A lone tyrosine, just past a short loop, marks one end of this site on a phasin domain-containing protein from Ectothiorhodospira. Much of the rest is a long helical face that mixes greasy and polar side chains.

Target sequence: MNDMIELFSKANQTGFDTFRKLSDINQQTFQKLVEQQLDLTTGLVDVSMKHLEQVGKAKGYQELVTLQTDLLRDCSQKMVATYKNGQEILDDARNSMSQLMNDSVKVAEETVKHVSTVVKKAA

Starting binder sequence: DDDDDDDDAKKFLVIVIVLTVIFLLLLLERQDDNNGGGGEETQRRKRERLKKIFEVLDVAVRILN

All structures and outcomes here were computed, so any effect on binding is a prediction that has not been measured. The starting design, a 65-residue minibinder, laid its first helix along the site, while its second helix reached the target's Met49, Leu52 and Gly56. Each mutant was built on the best design so far, the incumbent, and compared with it. All substitutions are in the binder.

The first mutant was Asp6→Val/Asn35→Ala, both in the first helix. Asp6 had rested against the target's Tyr61, and Asn35 had grazed its Val34 and Leu38. The calculation favored the pair, which became the incumbent. Val6 kept the tyrosine contact and added the target's Gly60, while Ala35 made no lasting contact. Valine probably suits an aromatic neighbor better than a carboxylate does, though neither substitution was tested alone.

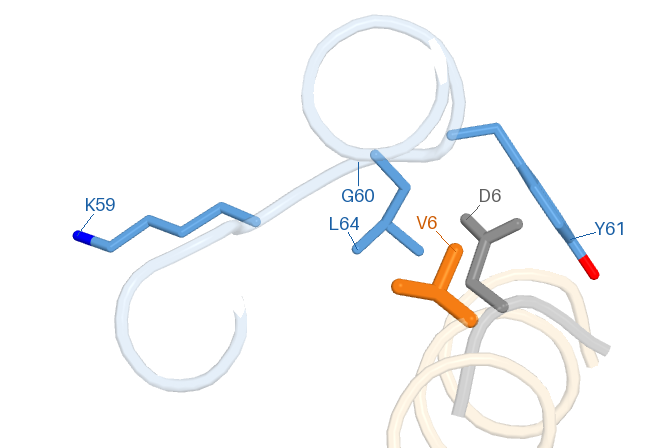
Asp6→Val near the target's Lys59, Gly60, Tyr61 and Leu64, with the old side chain gray, the new one orange and target residues blue. Each close-up shows one of several predicted models, with close polar atoms joined by dashes; the discussion ignores those that don't recur across predictions.

Gln31→Leu/Ile53→Ala changed a glutamine that lay against the target's Leu38 and a second-helix isoleucine with no stable target contact. This mutant was also favored, and both substitutions were kept. Leu31 packed against the target's Gln37 as well as Leu38, and Ala53 stayed out of the interface. Pairing leucine with leucine plausibly buried more nonpolar surface, although Ala53 may have contributed indirectly.

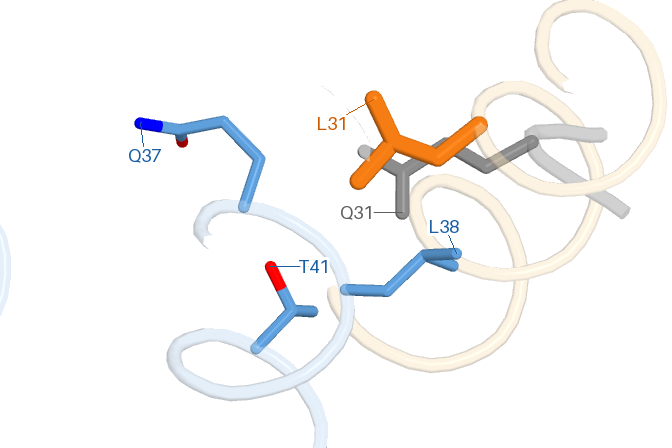
Gln31→Leu beside the target's Gln37, Leu38 and Thr41.

In Ala9→Lys/Glu55→Ser, the alanine had only brushed the target's Leu64, and the glutamate had leaned on its Met49. The calculation strongly disfavored the result. No reliable binding pose emerged, so the new contacts could not be read. A charge near the leucine or a shorter side chain over the methionine could have been responsible.

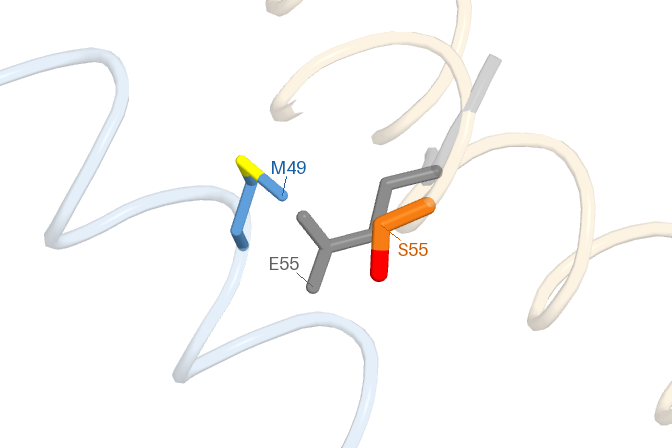
Glu55→Ser and the target's Met49, with the mutant superimposed on the earlier design's pose.

Ala9→Val/Asn34→Leu/Arg49→Phe revisited that alanine and replaced two residues that had no steady hold on the target. The combination was disfavored. Val9 packed against the target's Tyr61 and Leu64, Leu34 skimmed its Phe30, and Phe49 found no partner. The added contacts did not explain the loss, though an exposed phenylalanine may have carried a cost.

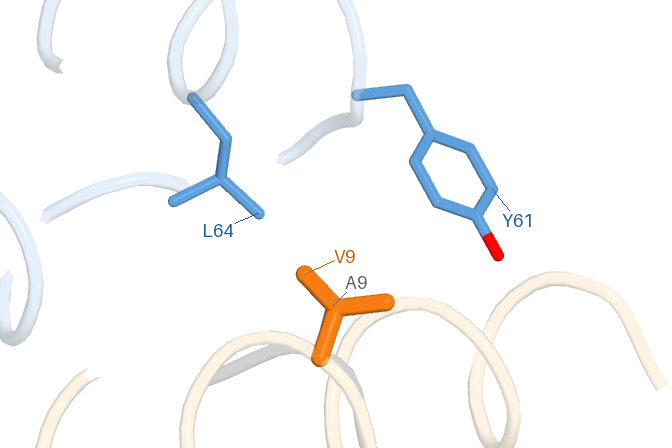
Ala9→Val next to the target's Tyr61 and Leu64.

Next came Leu13→Ile/Ile17→Thr/Asn34→Leu. Leu13 had touched the target's Val55, Leu64 and Gln68, Ile17 had touched its His51 and Leu52, and Asn34 had been free. Favored by the calculation, this mutant took over as incumbent. Ile13 retained the target's Val55 and Gln68, Thr17 sat against its Ser48 and Leu52, and Leu34 lightly met its Phe30 and Val34. Threonine, with both a methyl and a hydroxyl, may suit a spot between a leucine and a serine, but its share of the gain was not isolated.

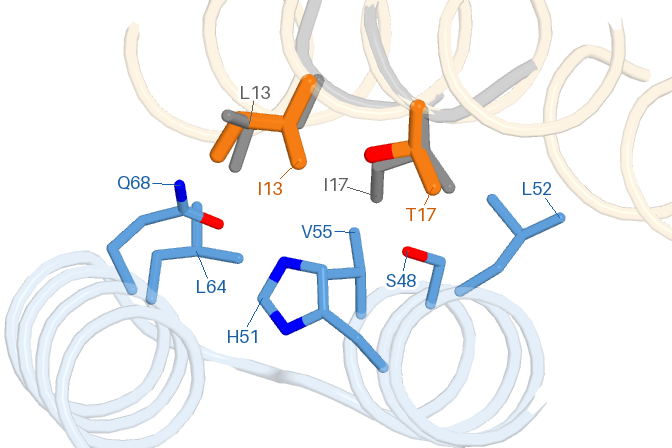
Leu13→Ile/Ile17→Thr among the target's Ser48, His51, Leu52, Val55, Leu64 and Gln68.

Leu28→Tyr/Val56→Ala altered a leucine nestled against the target's Leu38, Thr41 and Thr42, along with a valine at the fringe of its Met49 and Leu52. The calculation disfavored it. Tyr28 missed the target's Thr42, Ala56 remained marginal, and binder Leu27 came off the target's Thr41. The large ring may have fitted awkwardly between the helices.

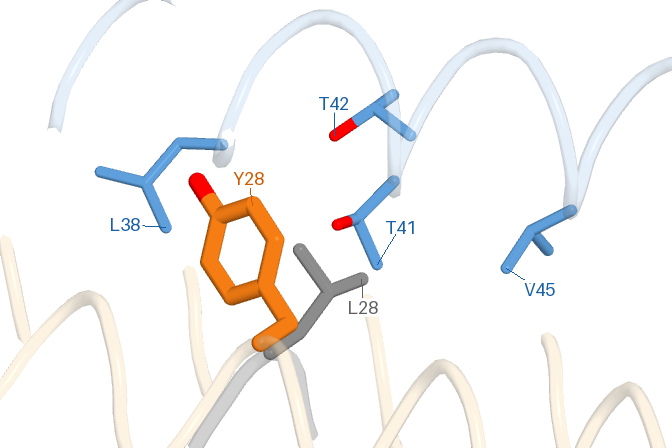
Leu28→Tyr facing the target's Leu38, Thr41, Thr42 and Val45.

With Leu27→Arg/Arg49→Phe, the leucine being replaced had packed on the target's Thr41, while the arginine had lacked a partner. This pair too was disfavored. Arg27 preserved the packing and hydrogen-bonded to the target's Gln37, but Phe49 stayed unengaged and binder Lys52 left the target's Met49. The new bond apparently did not offset costs elsewhere.

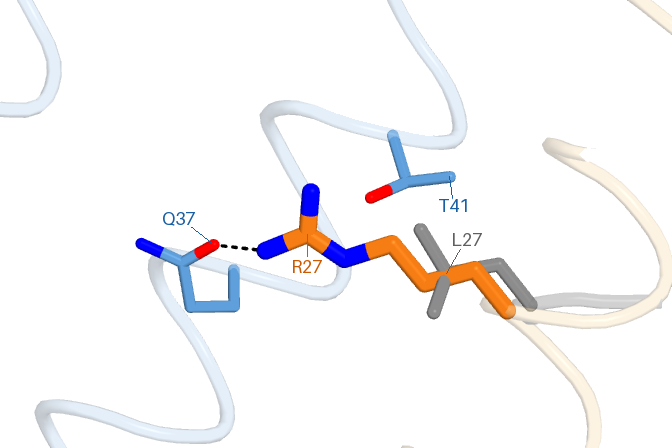
Leu27→Arg with the target's Gln37 and Thr41.

Val16→Ile/Arg49→Phe involved only residues without steady target contacts. It was disfavored as well. Neither new side chain reached the target, and binder Leu27 lost the target's Thr41. Any effect was presumably indirect, perhaps through the way the binder's helices sat together.

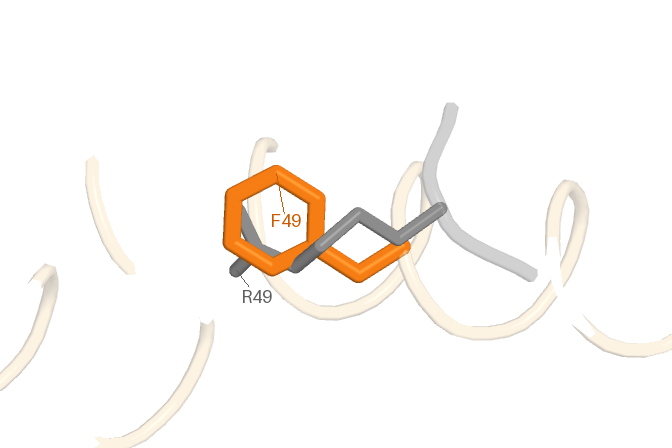
Arg49→Phe, with no target residue near enough to draw.

Leu19→Ile/Leu28→Tyr combined a position outside the interface with the leucine on the target's Leu38, Thr41 and Thr42. The calculation again favored the incumbent. Ile19 touched nothing on the target, and Tyr28 once more gave up its Thr42 while binder Leu27 lost its Thr41. The repeated pattern cast suspicion on the tyrosine.

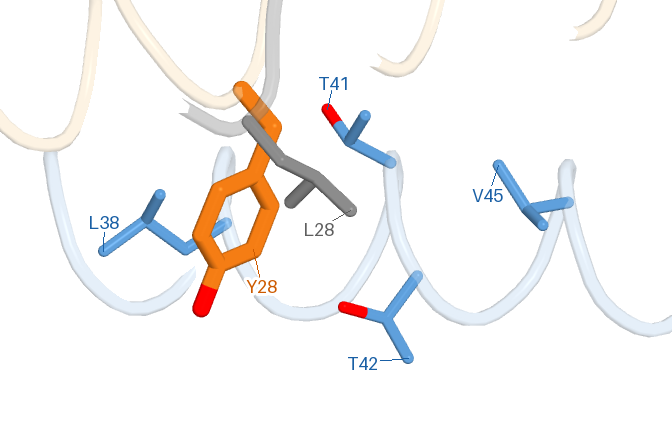
Leu28→Tyr against the target's Leu38, Thr41, Thr42 and Val45.

Thr17→Ile/Asp32→Leu restored the original residue over the target's Ser48 and Leu52 and replaced an aspartate at the edge of its Leu38. The mutant was heavily disfavored. Ile17 added the target's His51, and Leu32 packed on its Leu38, so the contacts offered no clear cause. The result agreed with a preference for threonine at binder position 17, but losing the aspartate could also have mattered.

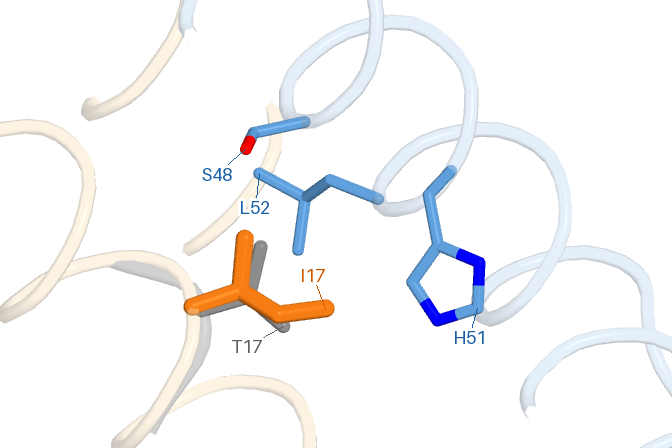
Thr17→Ile by the target's Ser48, His51 and Leu52.

Leu28→Ser/Val59→Ile shrank the residue on the target's Leu38, Thr41 and Thr42 and enlarged a second-helix valine on its Leu52. The calculation favored this mutant, making it the incumbent. Ser28 hydrogen-bonded to the target's Thr41, Ile59 spanned its Leu52 and Glu53, and binder Arg45 settled onto its Leu38. Matching one hydroxyl with another may have repaid the lost leucine packing, with the longer isoleucine possibly helping too.

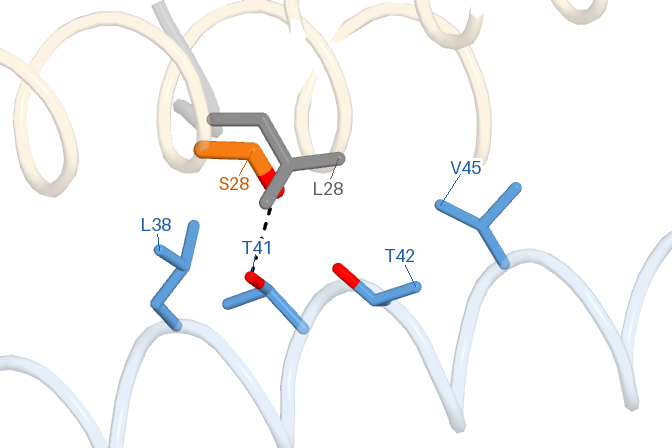
Leu28→Ser near the target's Leu38, Thr41, Thr42 and Val45.

Ser28→Tyr/Val56→Ala replaced that hydrogen-bonding serine and trimmed the valine bordering the target's Met49 and Leu52. The change was disfavored. Tyr28 packed on the target's Leu38 and Thr41 without the hydrogen bond, binder Arg45 lost the target's Leu38, and Ala56 stayed peripheral. Tyrosine's hydroxyl probably lay too far from the backbone to stand in for serine's.

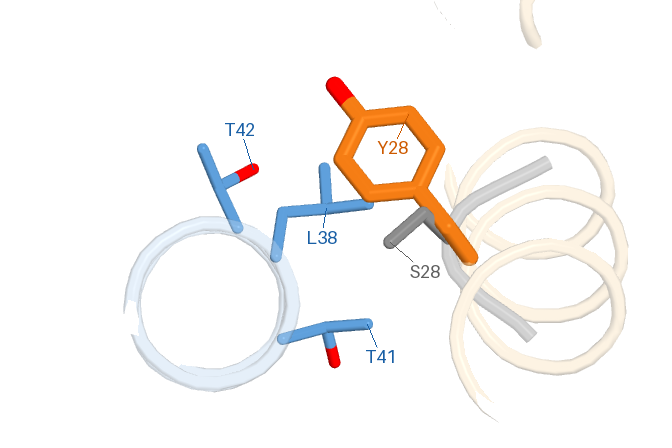
Ser28→Tyr alongside the target's Leu38, Thr41 and Thr42.

Leu24→Ala/Leu25→Ala shortened neighbors midway along the first helix. Both had touched the target's Val45, and Leu24 also its Leu44. The calculation disfavored this by a wide margin. Ala24 merely grazed the target's Thr41, Ala25 lost contact, and binder Thr17 slipped off the target's Ser48. The leucines likely formed a hydrophobic anchor that alanine was too short to supply.

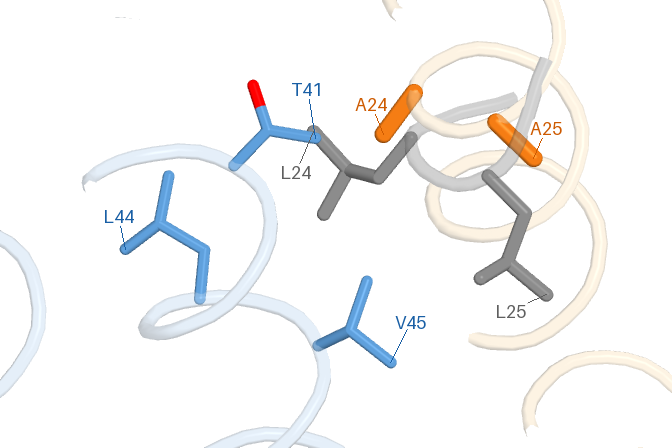
Leu24→Ala/Leu25→Ala opposite the target's Thr41, Leu44 and Val45.

In Asp7→Asn/Arg49→Phe, the aspartate had made no stable contact, and the arginine had by now come just within reach of the target's Leu38. The calculation was essentially indifferent, and the incumbent stayed. Asn7 remained free, while Phe49 packed on the target's Thr42 and binder Arg45 left its Leu38. One contact may simply have paid for another.

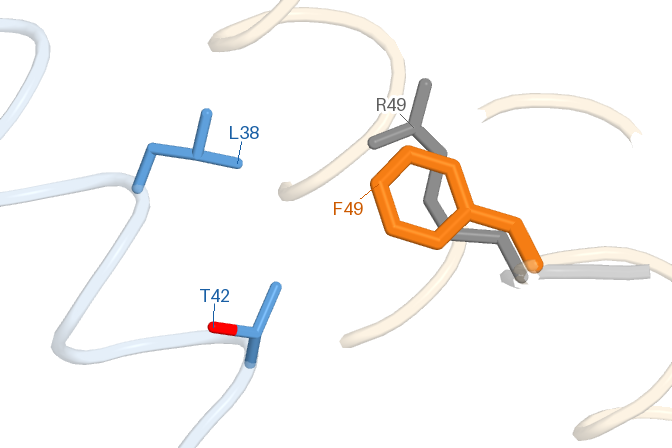
Arg49→Phe near the target's Leu38 and Thr42.

Leu25→Val/Ser28→Tyr/Arg49→Phe changed the leucine on the target's Val45, the serine bonded to its Thr41 and the arginine near its Leu38. Neither favored nor disfavored, it was not adopted. Val25 lost contact, Tyr28 lay on the target's Leu38 and Thr41, and Phe49 covered its Thr41, Thr42 and Val45. The phenylalanine may have filled in for the shortened leucine, offsetting any cost of the tyrosine.

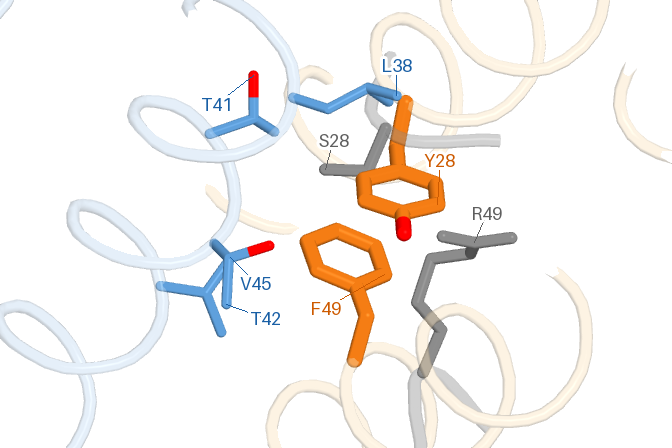
Ser28→Tyr/Arg49→Phe over the target's Leu38, Thr41, Thr42 and Val45.

Asp2→Asn/Leu27→Arg exchanged a noncontacting aspartate and the leucine on the target's Thr41. The outcome was about even, leaving the incumbent in place. Asn2 stayed clear of the target, and Arg27 hydrogen-bonded to its Gln37 and Thr41, while binder Ser28 lost its own bond to that threonine. The two side chains may have competed for one partner.

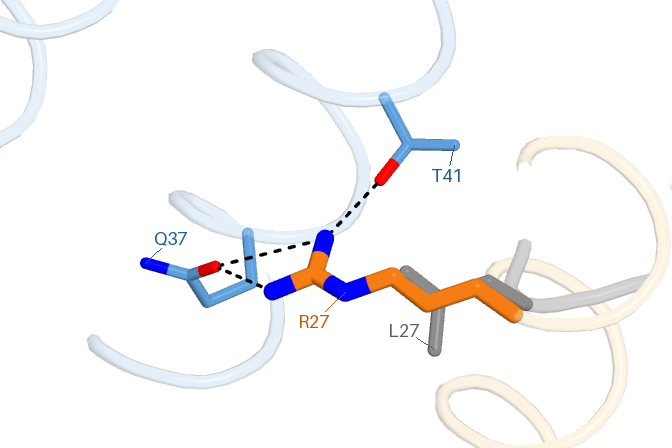
Leu27→Arg beside the target's Gln37 and Thr41.

The best design overall therefore carried Asp6→Val/Leu13→Ile/Ile17→Thr/Leu28→Ser/Gln31→Leu/Asn34→Leu/Asn35→Ala/Ile53→Ala/Val59→Ile. The calculation strongly favored it over the start and modelled its interface with confidence.

Final binder sequence: DDDDDVDDAKKFIVIVTVLTVIFLLLLSERLDDLAGGGGEETQRRKRERLKKAFEVLDIAVRILN

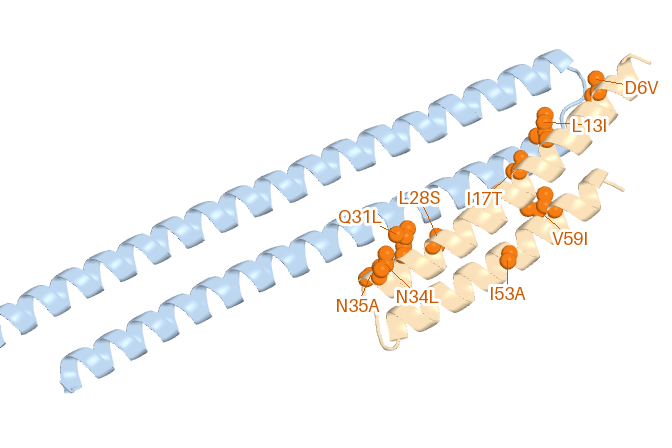
The final complex, with the target pale blue, the binder pale orange and side chains that differ from the start shown as orange spheres.

Against this target, the predictions favored aliphatic side chains on the greasy patches: binder Leu24 and Leu25 over the target's Leu44 and Val45, Leu31 on its Leu38, Val6 on its Tyr61, Ile13 on its Val55, and Val14, Ile59 and Ile63 around its Leu52. Between those patches they favored small hydroxyl residues, binder Thr17 by the target's Ser48 and Ser28 at its Thr41. The final model also held binder Lys10 against the backbone of the target's Gly56 and Ala58, with salt bridges from binder Lys52 to target Asp46 and from binder Arg62 to target Glu53, though these positions were never varied.

Because substitutions always came in groups, the cautions apply to combinations. The predictions most strongly disfavored Leu24→Ala/Leu25→Ala, Ala9→Lys/Glu55→Ser and Thr17→Ile/Asp32→Leu. Mutants with binder Arg27, Tyr28 or Phe49 at best broke even, so the calculation gave no reason to add bulk around the target's Thr41 and Thr42.